Side-chain swaps in a nanobody designed against an Actinomycetes protein

The target was the virulence factor domain-containing protein from Actinomycetes bacterium, possibly a single domain of it.

Target sequence: MIRWRDIPAQVIARRGRDTARRLMPESFQEAIDAAAMVAGLTGSDEYAASFRTERRPCGEDLEAEAEAAYQRLLAEWTPEVLRAAVRSGGLREGGAG

Starting nanobody, numbered sequentially like the target: QVQLVETGGGLVQAGGSLRLSCATSGFTVSKNVAGWYRQAPGKERELVASIFSLGSTNYADSVKGRFTISRDNAKNTISLEMNSLKPDDTAVYYCNIVDRFTGEKLNWGQGTQVTVSS

Here is the predicted structure of the unmutated complex.
């Protein structure tokens, strides 16, 4: 998974040269933009440095794995959770504490 | 292979206007995060303006109301319209672009010189 701070941006399932990916909905990108402004991370160096890659093992069906992870993130990142993360500058609940 | 080319600089009298352009090949400007920066002699490079994935903009306080950043997806360019120029705006101006999904940032280009005479 690739995220900006804690906000998910995309899911990639990869095996060798084969990949499957899901881009999070535009509402997530809207949240990332707003969070960057809240956090004052508006320069390209600061914005780029806040991207994070989280890796974990996945099964053989890359399309199914990417879709499952995408749906799990959608369920986890409700509009309310996204709005809270925007207010915290891209940190999910508890990141401020 | 992916390169940034800044153009549109020059010498202008205070109160004048310039329009800078940033072109790139192999890296789309559409929906990516872009910014204009400047570096005056003996100073660090500073952010002037940013345009985010969905078009929200941010400006340094020193240029608010005078400068406008914009994106032209058809020409694959980022522009900076500079009005009411002041001698303090004298600098080399650079653009940069960040991939909104990966965080990949392009190397800095050569920049374009803006000189504002009093």
């Amino acid at each position: 998974m690739i995220r900006w701070r804690d906000i998910p941006a995309q899911v990639i399932a990869r095996r060798g040269r084969d990949t499957a990916r899901r881009l999070m909905p535009e509402s997530f990108q809207e949240a990332i933009d707003a969070a960057a402004m809240v956090a004052g991370l508006t320069g390209s160096d600061e914005y780029a440095a806040s991207f994070r890659t989280e890796r974990r093992p996945c099964g053989e069906d890359l399309e199914a794995e990417a879709e499952a992870a995408y749906q799990r993130l959608l369920a986890e990142w409700t509009p309310e959770v996204l709005r809270a993360a925007v207010r915290s500058g891209g940190l999910r609940e508890g990141g401020a504490g | 292979q992916v390169q940034l080319v800044e153009t549109g600089g020059g010498l202008v009298q205070a109160g004048g206007s310039l329009r800078l352009s940033c072109a790139t090949s192999g890296f789309t400007v559409s929906k990516n995060v872009a910014g204009w920066y400047r570096q005056a002699p003996g100073k660090e490079r500073e952010l002037v303006a940013s345009i985010f994935s969905l078009g929200s903009t941010n400006y340094a306080d020193s240029v608010k109301g005078r400068f406008t950043i914009s994106r032209d997806n058809a020409k694959n360019t980022i522009s900076l319209e500079m009005n009411s120029l002041k001698p303090d705006d004298t600098a080399v101006y650079y653009c940069n672009i960040v991939d909104r999904f990966t965080g990949e940032k392009l190397n800095w280009g050569q920049g374009t010189q803006v000189t504002v005479s009093s």

All structures and binding outcomes below were predicted by computer rather than measured.

The first design carried p.Val98Lys + p.Phe101Leu, and its predicted affinity worsened sharply. In the binder's CDR3, Val98 had rested against target Ser44, Tyr47 and Ala48, while Phe101 had touched target Leu23 and hydrogen-bonded through its backbone to Gln10. The variant could not be placed reliably, leaving its new contacts unknown. Burying a charge or losing the ring could each have been costly.

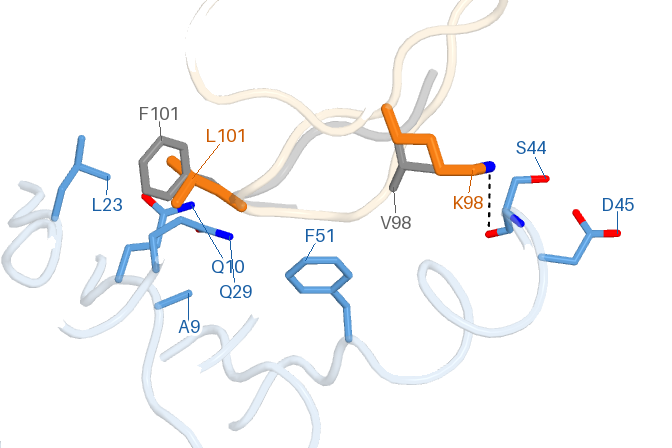
The p.Val98Lys + p.Phe101Leu sites with target Gln10, Leu23 and Ser44, showing old side chains in gray, new ones in orange and target residues in blue. Here and below, any dashes link polar atoms that lie close in one sampled model; the description keeps to bonds found in a majority of the models.

The pair p.Ser50Leu + p.Ser56Gln pushed predicted binding downward. In CDR2, Ser50 had hydrogen-bonded to the backbone of target Thr42, and Ser56 had lain against target Met37. No dependable binding geometry emerged. Leucine cannot supply serine's side-chain hydrogen bond, a possible cause, although the two swaps were not separated.

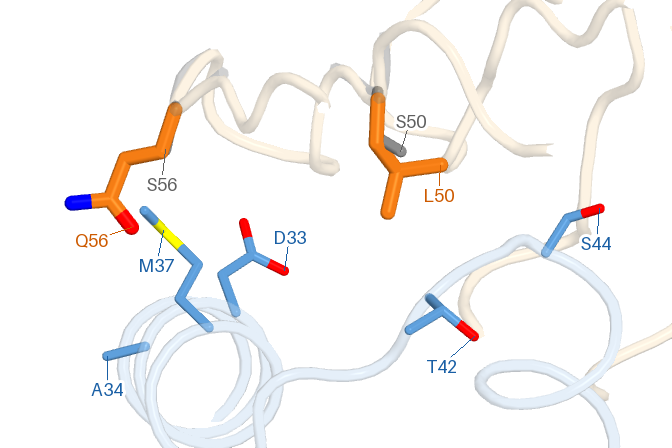
The p.Ser50Leu + p.Ser56Gln sites beside target Met37, Thr42 and Ser44.

Next evaluated was p.Ser53Thr + p.Val98Ile, which gave a looser predicted binder than the current lead, still the starting nanobody. Its CDR2 residue Ser53 had hydrogen-bonded to target Gln29 and Asp33. Each swap added only a methyl group, yet the modelled complex became uncertain, suggesting little spare room at one or both sites.

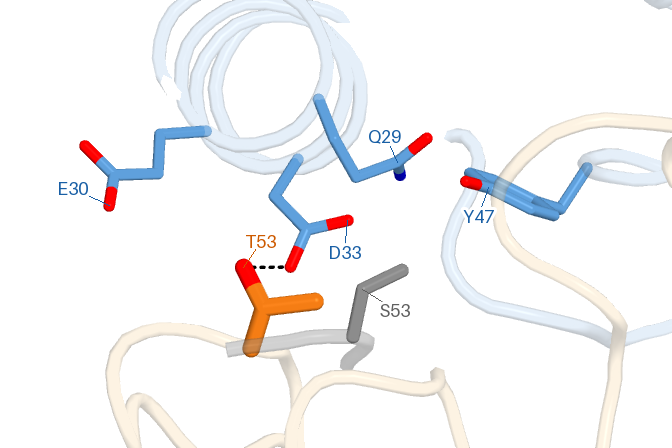
The p.Ser53Thr site with target Gln29, Glu30 and Asp33.

Following p.Val98Thr alone, computed affinity decreased relative to the current lead, and the binder's position was unresolved. Threonine has nearly the shape of valine but replaces a methyl with a hydroxyl. The patch around target Tyr47 and Ala48 therefore seemed to prefer a nonpolar partner, perhaps because a hydroxyl would shed water there without compensation.

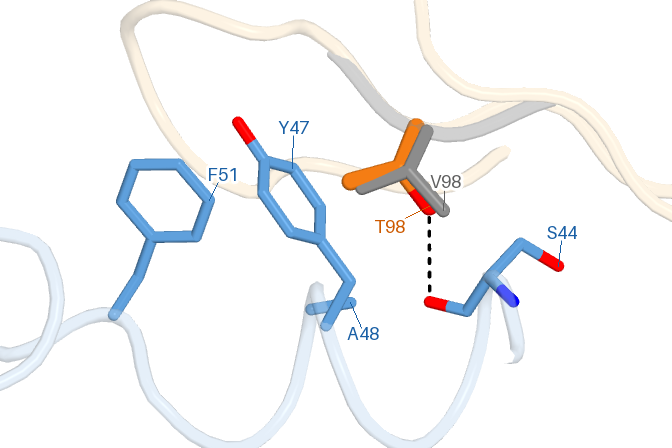
The p.Val98Thr site facing target Ser44, Tyr47 and Ala48.

In terms of predicted binding, p.Thr102Ser was neither a gain nor a loss. Both side chains at this CDR3 position only grazed target Ile2, Gln10 and Phe51, so the missing methyl apparently mattered little. The starting nanobody remained the current lead.

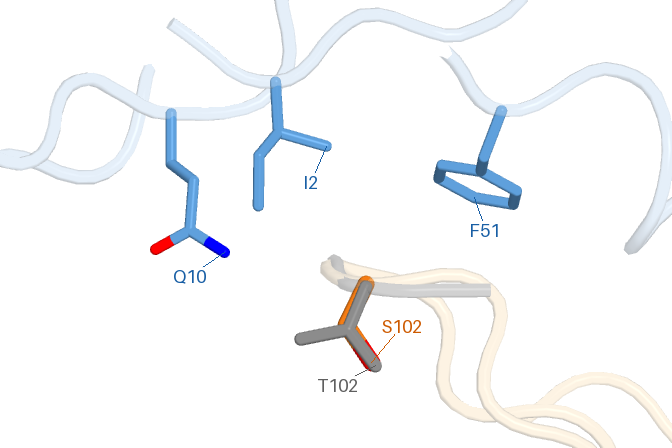
The p.Thr102Ser site near target Ile2, Gln10 and Phe51.

In the p.Ser50His + p.Asn58Arg variant, modelled recognition of the target was poorer. Binder Ser50 and Asn58, both in CDR2, had hydrogen-bonded to Thr42 in a target loop. Their bulkier replacements yielded no trustworthy arrangement, consistent with a need for short polar groups beside that loop.

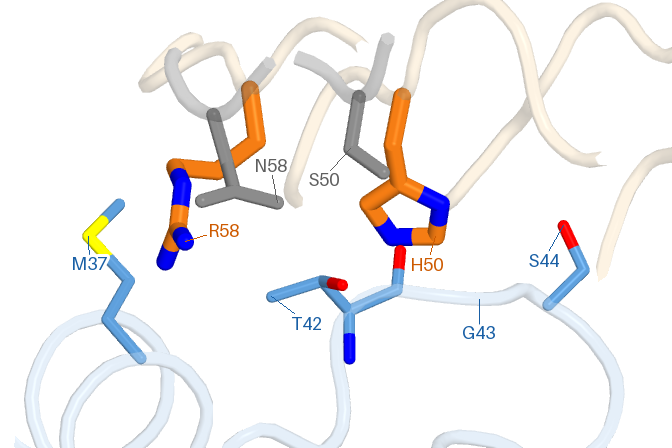
The p.Ser50His + p.Asn58Arg sites with target Thr42, Gly43 and Ser44.

With p.Phe52Tyr + p.Val98Ile, predicted affinity worsened. The CDR2 ring of Phe52 had sat among target Asp33, Ala36, Met37, Thr42 and Tyr47, where an added hydroxyl might have been hard to accommodate. The new contacts could not be established, however, and Ile98, shared with an earlier weakened design, could equally have been responsible.

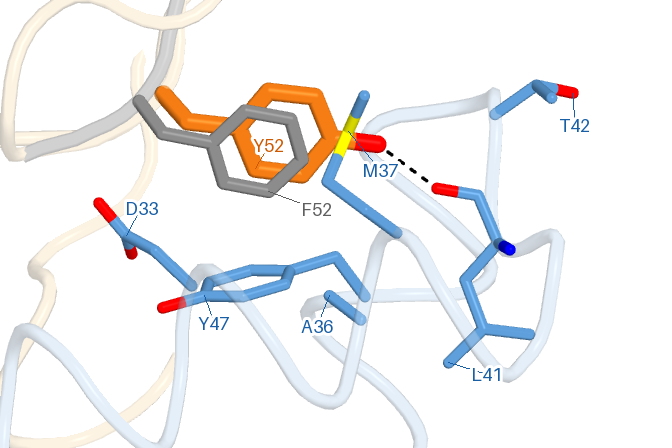
The p.Phe52Tyr site among target Asp33, Ala36, Met37, Thr42 and Tyr47.

Together, p.Ser56Phe + p.Phe101Tyr moved predicted binding upward. Binder Phe56 kept the contact with target Met37 and also reached Asp33, while Tyr101 retained target Gln10 and Leu23 and added Gln29. Elsewhere, binder Val33 gained target Ser44 and framework Tyr37 gained target Asp45, whereas binder Ser53 and Leu47 lost target Gln29 and Thr42, respectively. Broader coverage of the target's helical surface may have helped, but neither swap could be credited alone. This design became the current lead.

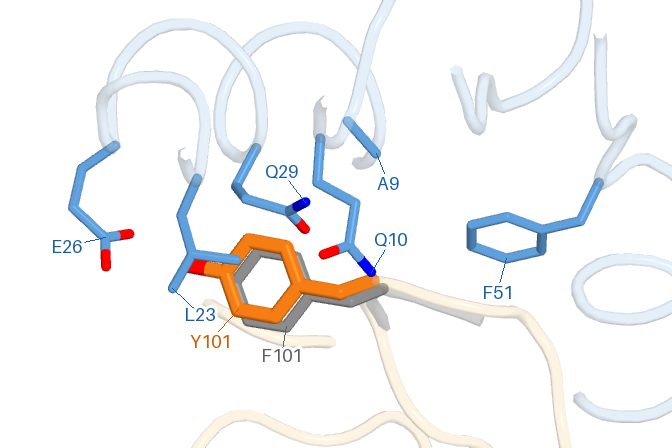
The p.Phe101Tyr site with target Gln10, Leu23 and Gln29.

When p.Leu54Phe + p.Val98Thr was evaluated, the binder was predicted to be far looser than the current lead. In CDR2, Leu54 had touched target Glu30 and bonded through its backbone to Asp33. No convincing complex was obtained. Thr98 had already been unfavorable by itself, so the ring's contribution at this acidic edge remained unclear.

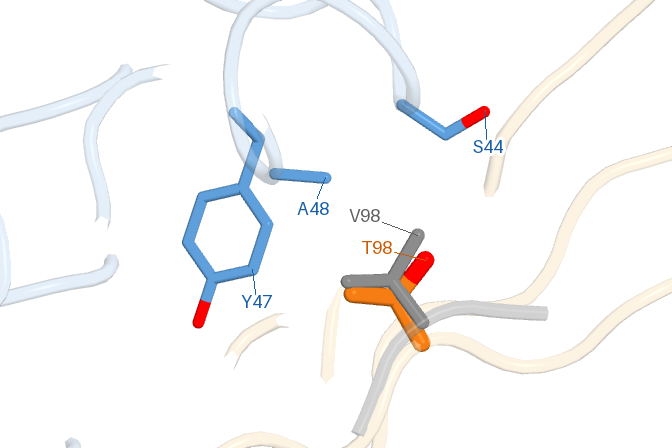
The p.Val98Thr site against target Ser44, Tyr47 and Ala48.

Computed affinity after p.Leu54Thr + p.Asp99Gly fell steeply, and the binder had no well-defined placement. Its Asp99 had only brushed target Phe51, so direct contacts offered little explanation there. Glycine may have made CDR3 too flexible, although a cost from Thr54 could not be excluded.

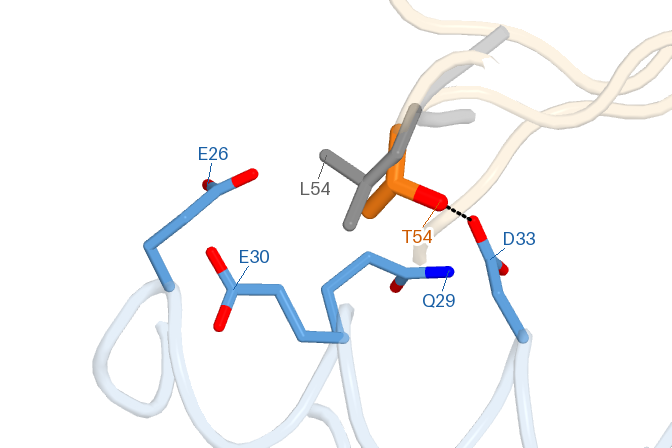
The p.Leu54Thr site near target Gln29, Glu30 and Asp33.

For predicted binding, p.Thr102Ser + p.Lys105Phe was an improvement over the current lead and replaced it. Binder Ser102 remained marginal to the interface. At CDR3 position 105, phenylalanine gave up lysine's salt bridge with target Asp45 but stayed against Ala48. Because p.Thr102Ser alone had been neutral in the starting nanobody, Phe105 was the likelier cause. Covering the small nonpolar alanine may have been worth more than the ion pair.

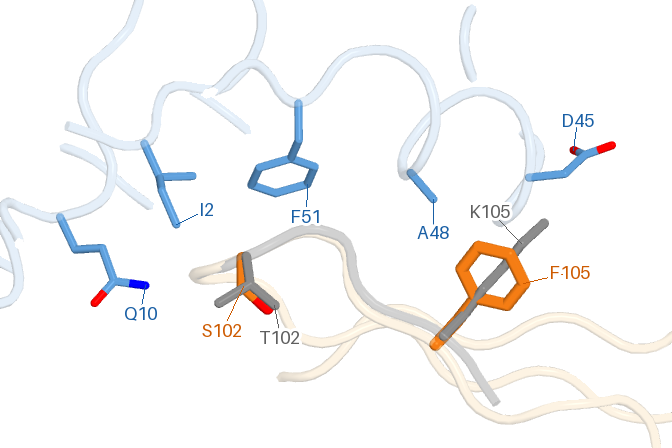
The p.Thr102Ser + p.Lys105Phe sites with target Gln10, Asp45, Ala48 and Phe51.

The p.Asn96Lys + p.Asp99Ala variant was predicted to recognize the target much more poorly. In CDR3, Asn96 had hydrogen-bonded to target Ser44, whereas Lys96 formed a salt bridge with Asp45. Binder Ala99 lay only loosely near target Tyr47 and Phe51. The backbone bond of binder Arg100 shifted from target Gln29 to Tyr47, and binder Tyr101 also lost Gln29, suggesting a loop rearrangement that the new ion pair could not offset.

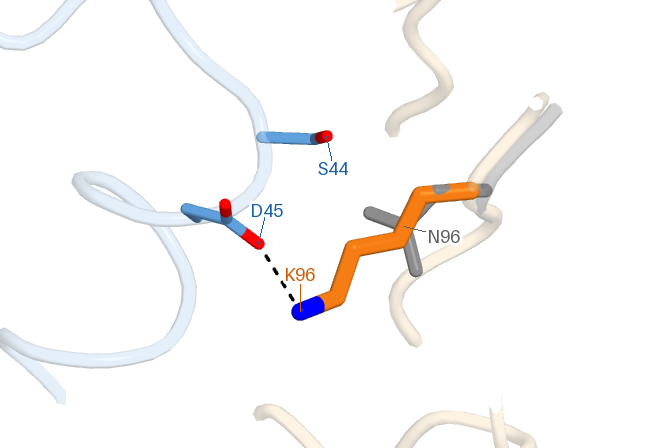
The p.Asn96Lys site beside target Ser44 and Asp45.

With p.Ala34Val + p.Gly103Ala, predicted affinity worsened greatly, and no reliable complex formed in the model. Ala34 in CDR1 had scarcely met target Ser44, and Gly103 in CDR3 had skimmed target Ala48 and Phe51. Such light contacts did not explain the loss. The larger residues may have disturbed the nanobody's own core or loop shape.

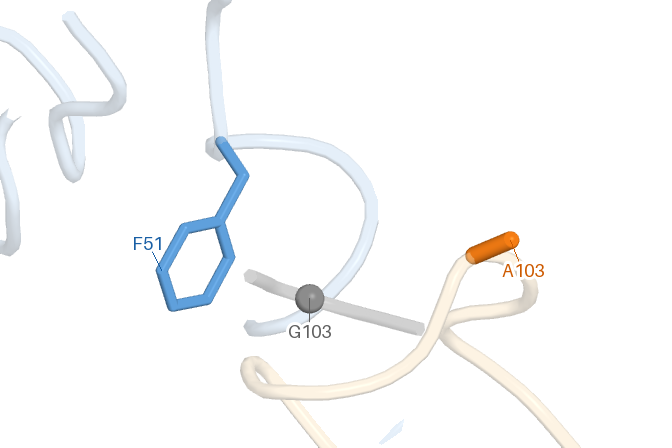
The p.Gly103Ala site near target Phe51, with the variant superimposed on the earlier design's pose.

The combination p.Val33Lys + p.Gly103Thr drove predicted binding far downward. In CDR1, Val33 had nestled against target Ser44 and Tyr47. Lysine kept Tyr47 and bonded to the Thr42 backbone, while binder Thr103 merely grazed target Ile2. Binder Leu47 and Tyr101 picked up target Thr42 and Arg21, respectively, but binder Arg100 lost its salt bridge to target Glu26, and both Arg100 and Tyr101 left target Gln29. Either swap might have displaced CDR3.

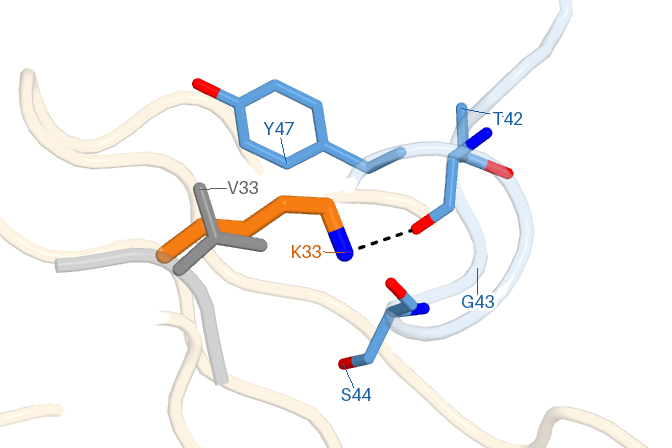
The p.Val33Lys site with target Thr42, Ser44 and Tyr47.

Evaluated alone, p.Phe52Val produced a tighter predicted binder and became the current lead. Of the ring's target partners, valine kept only Thr42, relinquishing Asp33, Ala36, Met37 and Tyr47. Binder Phe105 gained target Ser44, and binder Asn58 stopped packing against Thr42. The reduced contact did not itself explain the gain. A smaller side chain may have relieved crowding, which would also fit the earlier result with tyrosine.

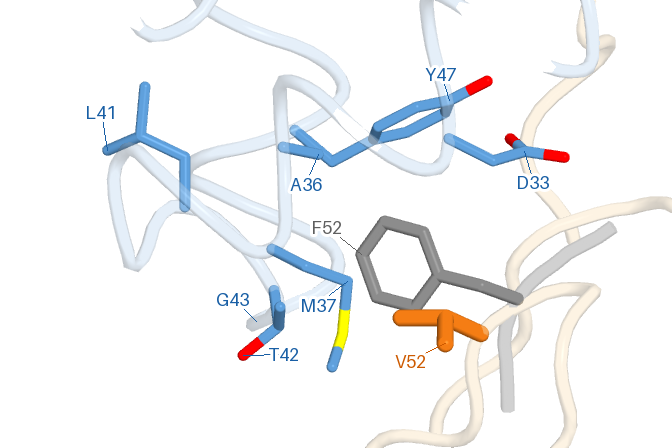
The p.Phe52Val site among target Asp33, Met37, Thr42 and Tyr47.

Following p.Leu54Ser + p.Phe56Tyr, computed affinity increased over the current lead, and both swaps were kept. Binder Leu54 had by then been resting on target Asp33, whereas serine made no persistent contact. Binder Tyr56 lay against target Met37, as phenylalanine had. The contacts left the gain unexplained, though a more polar CDR2 edge may have suited the acidic helix. The earlier loss with polar Thr54 had been confounded by Gly99.

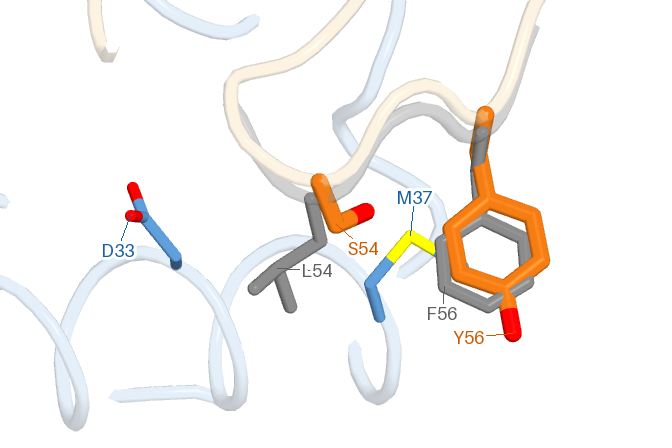
The p.Leu54Ser + p.Phe56Tyr sites beside target Asp33 and Met37.

That design was the best overall, with a confidently modelled interface and much stronger predicted binding than the start. It carried p.Phe52Val + p.Leu54Ser + p.Ser56Tyr + p.Phe101Tyr + p.Thr102Ser + p.Lys105Phe.

Final nanobody: QVQLVETGGGLVQAGGSLRLSCATSGFTVSKNVAGWYRQAPGKERELVASIVSSGYTNYADSVKGRFTISRDNAKNTISLEMNSLKPDDTAVYYCNIVDRYSGEFLNWGQGTQVTVSS

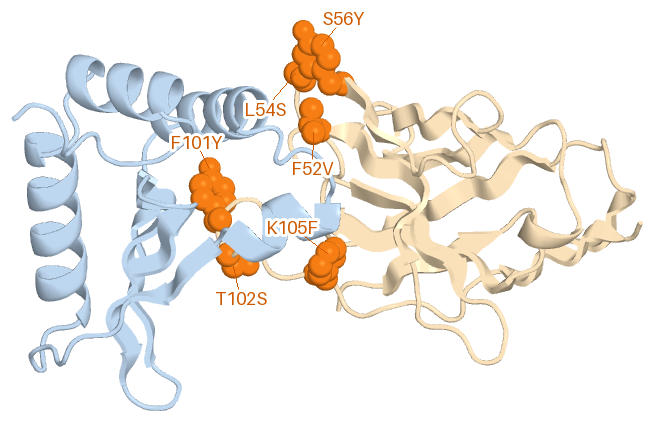
The whole final complex, with the target in pale blue, the binder in pale orange and side chains differing from the start as orange spheres.

Overall, the predictions favored compact nonpolar side chains at the center of the interface, with binder Val33 and Val98 against target Tyr47 and binder Val52 against target Thr42. They favored aromatic rings farther out, with binder Tyr56 on target Met37, Tyr101 on Leu23 and Gln29, and Phe105 on Ser44 and Ala48. Polar anchors completed the preferred interface. Binder Lys31 and Arg100 paired with target Glu26, while hydrogen bonds joined binder Ser53 to target Asp33, Asn58 to Thr42, Ser50 to Ser44, Tyr37 to Ser44 and Asp45, and the Tyr101 backbone to Gln10. Binder position 54 tolerated serine, and position 102 either serine or threonine.

The predictions disfavored a hydroxyl at binder position 98 and preferred valine to a ring at 52. On evidence from paired swaps only, they also argued against lysine at binder positions 33, 96 or 98, added bulk at 34, 50, 53, 58 or 98, and replacement of Asp99 or Gly103 despite their faint contacts. A salt bridge to target Asp45 appeared dispensable, and the favored designs instead kept CDR3 seated against target Gln29.